The starting design was an 80-residue minibinder set against a bacterial cupin domain-containing protein.

Target sequence: MTSATVTRWDDLPEEPMRGGITRRFVYSDRLMVAEIRMRKGDVVPAHRHENEQFTYVLTGSMLFLLGEDQTEERLVQAGEIIQLPSNLLHSATALEDVFELDVFNPYRADWVGGDDRYLRSNS

Starting binder: MEYFYVYILEAFQGLPPALIDPKKPPRPVKKEKGIELREYPFTREQLDKFIELYVLDSEAEEFREAAENGEEYTASLFII

Here is the predicted structure of the unmutated complex.
Amino acid sequence: MTSATVTRWDDLPEEPMRGGITRRFVYSDRLMVAEIRMRKGDVVPAHRHENEQFTYVLTGSMLFLLGEDQTEERLVQAGEIIQLPSNLLHSATALEDVFELDVFNPYRADWVGGDDRYLRSNS
Amino acid sequence: MEYFYVYILEAFQGLPPALIDPKKPPRPVKKEKGIELREYPFTREQLDKFIELYVLDSEAEEFREAAENGEEYTASLFII
Repeated sequence: MTSATVTRWDDLPEEPMRGGITRRFVYSDRLMVAEIRMRKGDVVPAHRHENEQFTYVLTGSMLFLLGEDQTEERLVQAGEIIQLPSNLLHSATALEDVFELDVFNPYRADWVGGDDRYLRSNS
Repeated sequence: MEYFYVYILEAFQGLPPALIDPKKPPRPVKKEKGIELREYPFTREQLDKFIELYVLDSEAEEFREAAENGEEYTASLFII
């Protein structure tokens, strides 16, 4: 049975990621919306993923570096959205304390666990 | 030379060059369920840097311990 669901951000677990960065998210079989908070100076290291991503900065500002050589800069200030195509290499630095929303399509399966999460070691 | 082997989803290709040993490039690996991974041979210094950059703070100690003991540990990447 399908029906609409209302979810409050404050009712979702706030998961620390690294440094001052936290995430909360809701998702469906197609979309994810994530609430991300960052402290000034926090860095998301360069990476890519299949998910298309829109990042809407609500407060603060972020500097994105794009491309394989990480030389293409995009400053994203409060009220602005950056649209990141599938598999574009990107990193981001919080230039101030940041409150931002990310939209992913498809949803981030690596965030919700299961068989598509792999990080292990052998020596 | 001691290497620590880390297995990362094939789709993830964002590691900086310092984490890739040109003499031992990552190689594709297929796990049970058909999940495609790349095997990364890290020196201790590279493992330390990888953990610093890509492993969640809450998992870092356990991941490091597993790597040092040659044990399997499945973790999430810190990417957004």

All structures and binding outcomes here were computed, not measured.

The binder's C-terminal loop lay on a largely nonpolar patch, with Ile80 against target Met17, Ile36, Val44 and Trp111. Nearby, binder Tyr54 and Asp57 hydrogen-bonded to the target's backbone, while the binder's first strand ran alongside target Leu119.

The first candidate, Leu37 to Arg with Leu77 to Val, was predicted to come out behind the starting design. Leu37, in the second strand, had rested on target Tyr118, whereas loop residue Leu77 had no steady partner. No reliable bound structure emerged. Charging a nonpolar contact may have hurt, but the mutations were not separated.

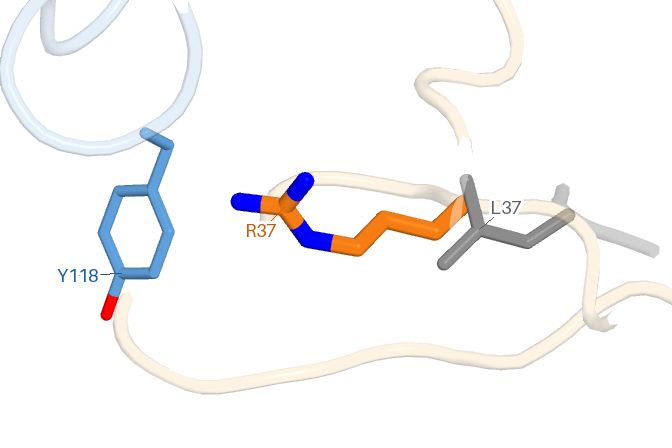
Leu37 to Arg beside target Tyr118, with the old side chain gray, the new one orange and target residues blue. The close-ups each come from a single predicted structure, whose polar contacts are dashed; the discussion ignores those that don't recur across predictions.

Phe78 to Ala improved predicted target engagement, and this candidate became the current lead. In the C-terminal loop, the ring had touched target Met17, Arg18, Ile21, Val44 and Pro45. Alanine kept only Arg18, and the backbone of binder Leu53 gained a hydrogen bond to that arginine. The ring may have crowded the site despite its many contacts.

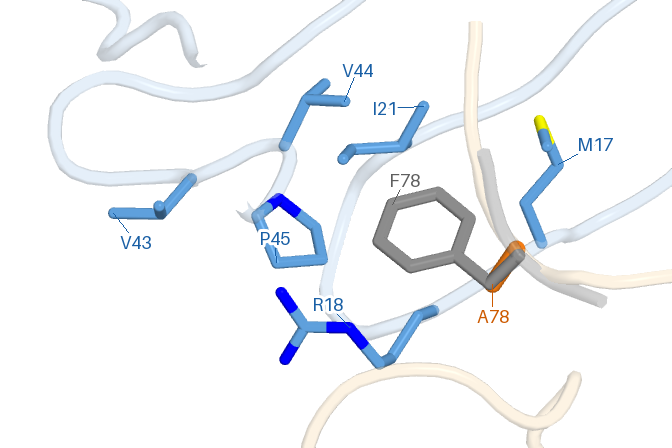
Phe78 to Ala among target Met17, Arg18, Ile21, Val44 and Pro45.

Set against the current lead, Tyr3 to Ile with Ala66 to Gly gave inferior computed binding. Tyr3 had only grazed target Ser123, and Ala66, in the second helix, had no lasting contact. The candidate could not be placed with confidence; glycine may have loosened the helix.

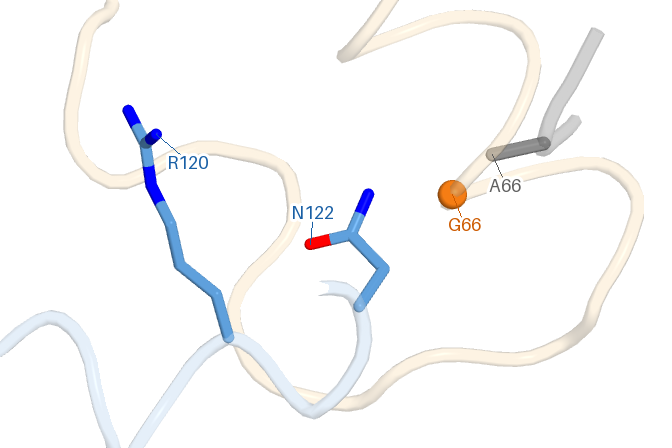
Ala66 to Gly, with target Arg120 and Asn122.

With Tyr5 to Trp and Phe50 to Gln, the binder was expected to bind far less avidly. Tyr5, in the first strand, had brushed the target's tail from Arg120 to Ser123. Phe50, in the first helix, had no steady target contact, so a polar replacement might have disturbed the binder's own packing. The resulting pose was uncertain.

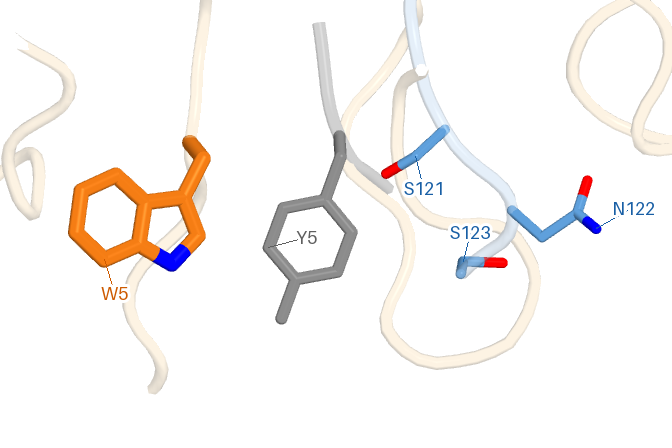
Tyr5 to Trp, laid onto the earlier pose, near target Ser121, Asn122 and Ser123.

By the model's reckoning, Gly70 to Ser made a weaker binder than the current lead. This loop position lost its faint contact with target Ser121 through Ser123, and binder Ile35 came off target Asp115. The loop may need backbone angles that glycine adopts more easily.

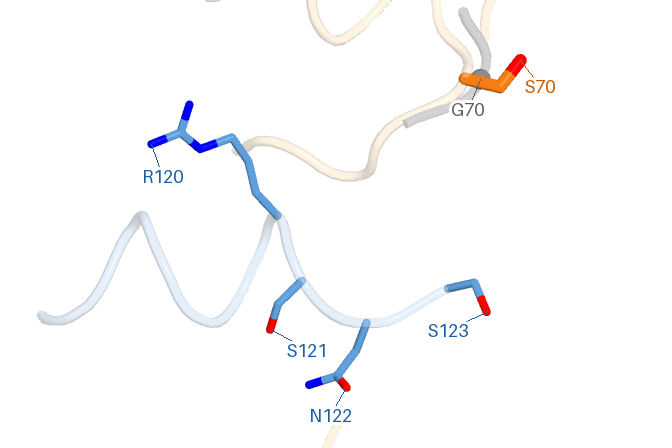
Gly70 to Ser beside target Arg120 through Ser123.

Leu56 to Phe with Ile79 to Val made the binder superior in predicted binding, and both loop mutations were carried forward. Phe56 kept target Met17 and added Arg23, both suitable partners for an aromatic ring. Val79 kept target His47 and its backbone bond to Arg108, lost the bond to Trp111, and gained packing on Val44 and Pro45. Elsewhere, binder Ala78 reached target Met17. Either mutation could have driven the gain.

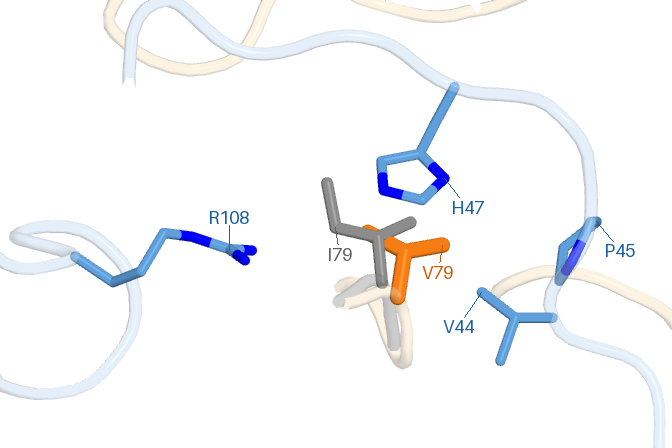
Ile79 to Val among target Val44, Pro45, His47 and Arg108.

A candidate combining Leu53 to Phe, Phe56 to Tyr, Asp57 to Thr and Val79 to Thr was predicted to fall far behind the current lead. The replaced residues had all engaged the target, around Met17, Arg18, Pro45 and His47, and no credible complex remained. With so much of the central interface altered, no single mutation could be blamed.

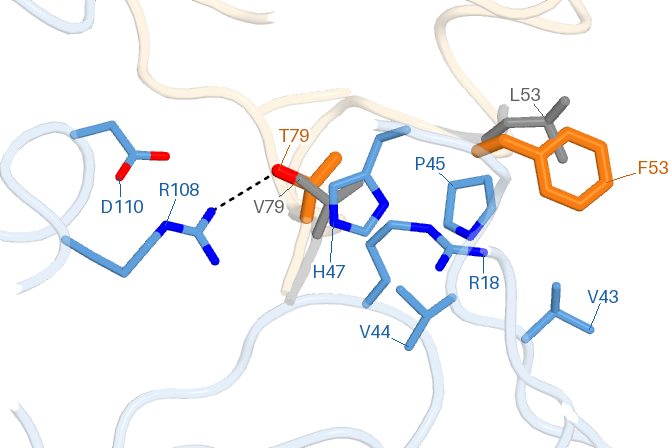
Val79 to Thr and Leu53 to Phe, with target Arg18, Val44, Pro45, His47 and Arg108.

Phe12 to Met, Leu53 to Asp, Ala75 to Leu and Ser76 to Gly left modelled engagement comparable, and the current lead stood. The pose shifted, and loop position 12 traded target His47 and His49 for Asp110, which the previously unengaged binder positions 75 and 76 now grazed. Asp53 kept leucine's packing on target Pro45 and its bond to Arg18, plausibly because that bond used the binder's backbone.

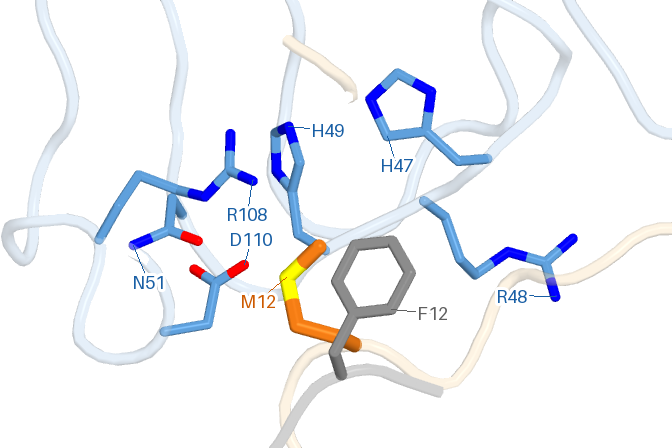
Phe12 to Met, with target His47, His49 and Asp110.

Glu59 to Thr with Tyr73 to Phe was indistinguishable from the current lead in computed binding and was not kept. Neither position had held a steady contact. Now Thr59, in the second helix, met target Arg117, and Phe73, in the third strand, skimmed target Tyr118. Binder Gln13 gained a hydrogen bond to target Asp110, but binder Val79 lost its bond to target Arg108, so gains and losses may have cancelled.

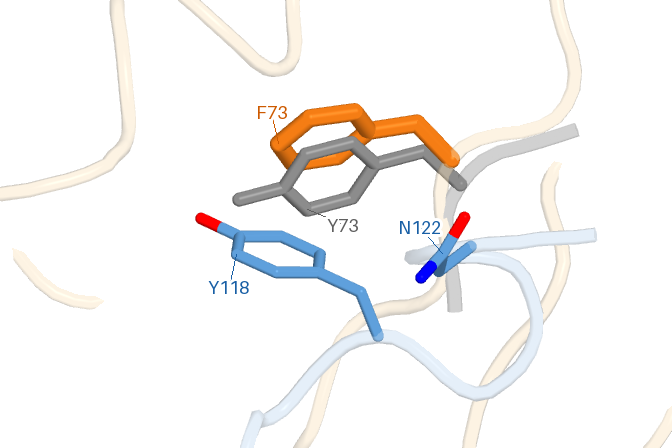
Tyr73 to Phe near target Tyr118 and Asn122.

With Gln13 to Trp, Glu52 to Tyr, Ala75 to Glu and Ser76 to Leu, far weaker binding was expected. Gln13 and Glu52 had lightly touched target Arg48 and Arg18, respectively, while the other two had no stable partners. Every replacement was larger, so crowding might explain why no dependable pose was found.

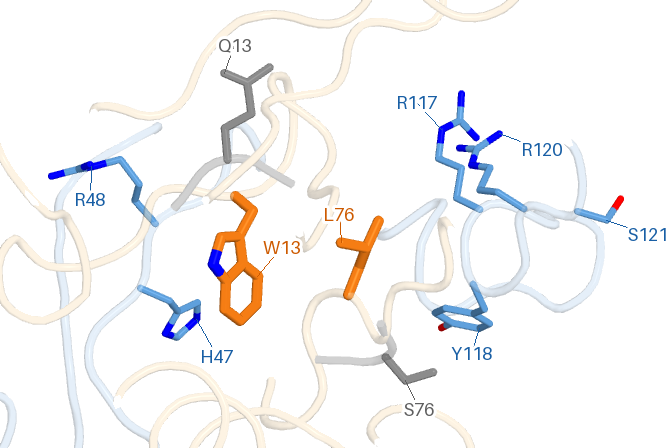
Ser76 to Leu and Gln13 to Trp, with target His47, Arg48, Arg117 and Tyr118.

The model rated Phe56 to Trp a far weaker binder than the current lead. Phenylalanine had fitted against target Met17 and Arg23, but with tryptophan the binder had no clear placement. The site probably lacked room for the larger ring system.

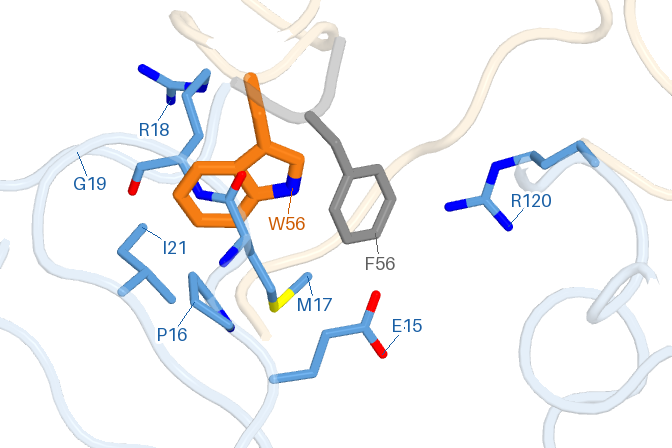
Phe56 to Trp, laid onto the earlier pose, near target Glu15, Pro16, Met17 and Arg18.

Glu10 to Lys left predicted binding on par with the current lead and was set aside. Neither side chain at this loop position held the target, which may explain why charge reversal was tolerated. The pose shifted, with binder Glu52 gaining a backbone bond to target Arg18 and binder Leu9 leaving target Asp110.

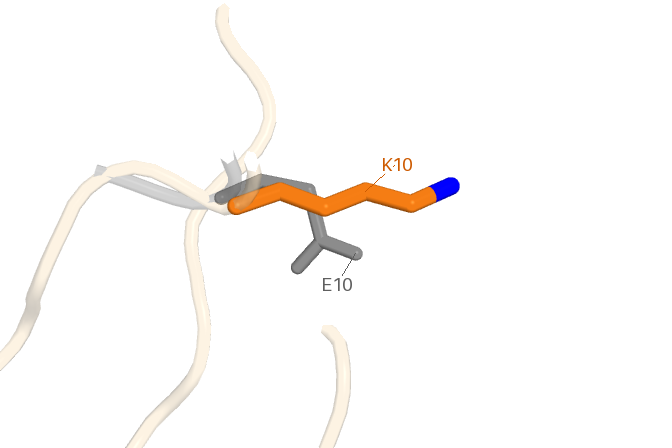
Glu10 to Lys, with the old binder laid onto the new pose and no target residue close enough to draw.

Gly14 to Asn with Leu77 to Gly was predicted to land far behind the current lead. Gly14 had bonded backbone to backbone with target Arg48, while Leu77 had no persistent contact. The binding mode became uncertain. Asparagine may have distorted the first of these loops, or glycine may have slackened the C-terminal one.

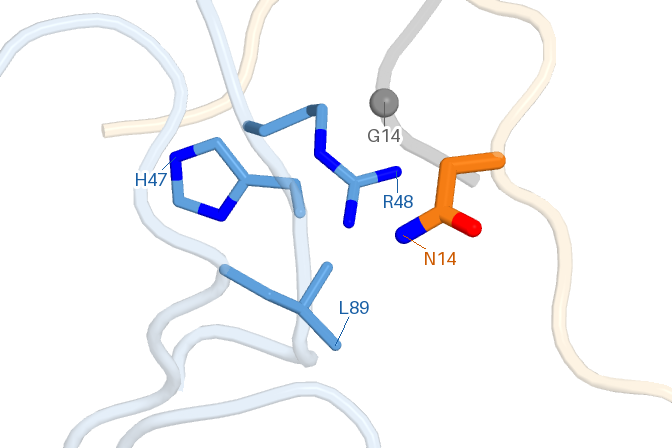
Gly14 to Asn beside target His47, Arg48 and Leu89.

Asp57 to Leu sharply reduced modelled engagement. At the start of the second helix, aspartate had packed against target Arg18 and hydrogen-bonded to the backbone of target Met17 and Gly19. Leucine's side chain offers neither hydrogen bonds nor a charge to complement arginine, a likely reason that no convincing complex formed.

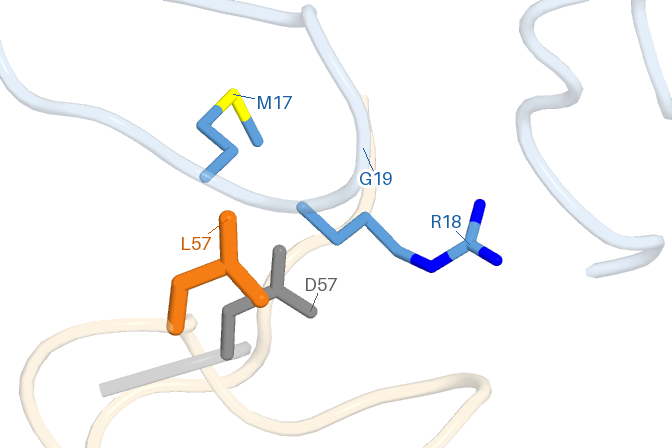
Asp57 to Leu beside target Met17, Arg18 and Gly19.

Compared with the current lead, Leu9 to Pro, Leu53 to Asp, Glu72 to Val and Thr74 to Val gave superior computed binding, and all were kept. Position 9 let go of target Asp110, while Asp53 preserved contact with target Arg18 and Pro45. In the third strand, Val72 newly packed against target Tyr118, and position 74 exchanged target Arg120 for light contact with Arg117 and Tyr118. Binder Phe63 also reached that tyrosine, so nonpolar packing around its ring may have helped.

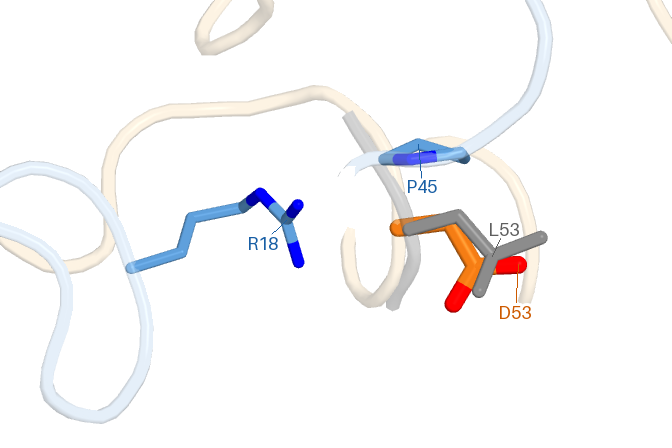
Leu53 to Asp, with target Arg18 and Pro45.

With Pro17 to Asp, the binder was expected to bind more avidly, and it became the current lead. Proline had made no steady contact; aspartate packed against target Glu68 and bonded to it through the backbone. Neighbouring binder Gly14 and Leu15 gained backbone bonds to target Arg48. Replacing proline frees a backbone NH and relaxes the loop, which perhaps outweighed bringing like charges together.

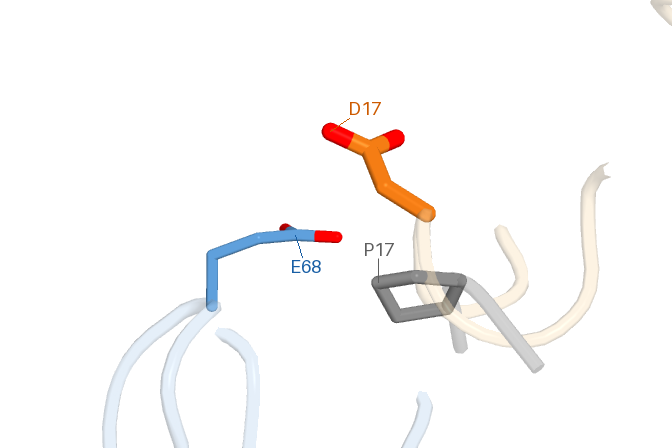
Pro17 to Asp near target Glu68, with the old binder laid onto the new pose.

By the model's estimate, Gln13 to Val with Ser76 to Asn made a stronger binder, and both were retained. Both loop positions gave up hydrogen bonds to target Asp110. Val13 instead laid its nonpolar side chain on target His47, while Asn76, whose amide can accept hydrogen bonds, bonded to and packed against target Arg117. Their separate contributions were unresolved.

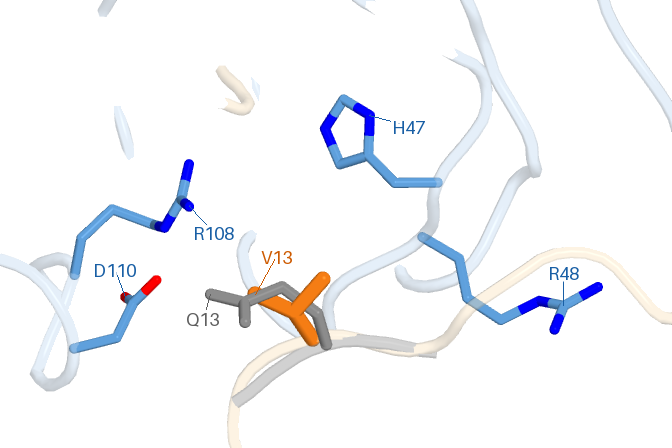
Gln13 to Val among target His47, Arg48, Arg108 and Asp110.

That candidate was the best overall, with a confidently modelled interface and far better predicted binding than the start. It carried Pro9, Val13, Asp17, Asp53, Phe56, Val72, Val74, Asn76, Ala78 and Val79.

Final binder: MEYFYVYIPEAFVGLPDALIDPKKPPRPVKKEKGIELREYPFTREQLDKFIEDYVFDSEAEEFREAAENGEVYVANLAVI

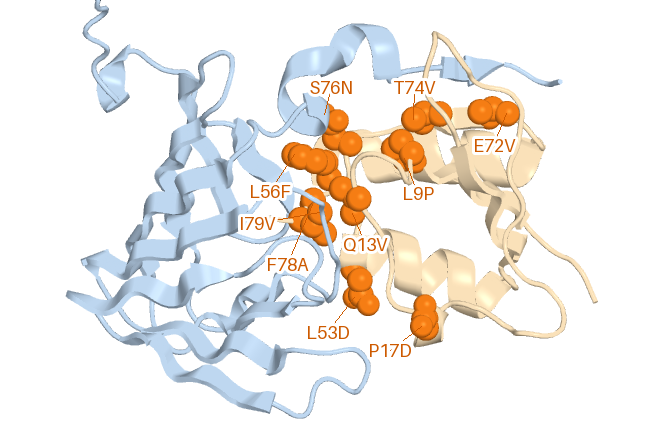
The final complex, with the target pale blue, the binder pale orange and side chains that differ from the start as orange spheres.

The predictions favored a compact, nonpolar binder C-terminus of Ala78, Val79 and Ile80 against target Met17, Val44, Pro45 and His47. Beside it, they favored binder Phe56 on target Met17 and Arg23, and the polar Asp57 at target Met17 through Gly19, with the unvaried binder Tyr54 on target Pro45. Further out, the better designs used backbone bonds from binder Gly14, Leu15 and Asp17 to target Arg48 and Glu68. Nonpolar third-strand residues near target Tyr118 and Leu119, binder Val13 on target His47 and binder Asn76 at target Arg117 were supported only by combined mutations, as were Phe56 and Val79. In the binder, the predictions argued against phenylalanine at 78, tryptophan at 56, leucine at 57, serine at 70 and proline at 17, and less directly against replacing Gly14 or Leu77.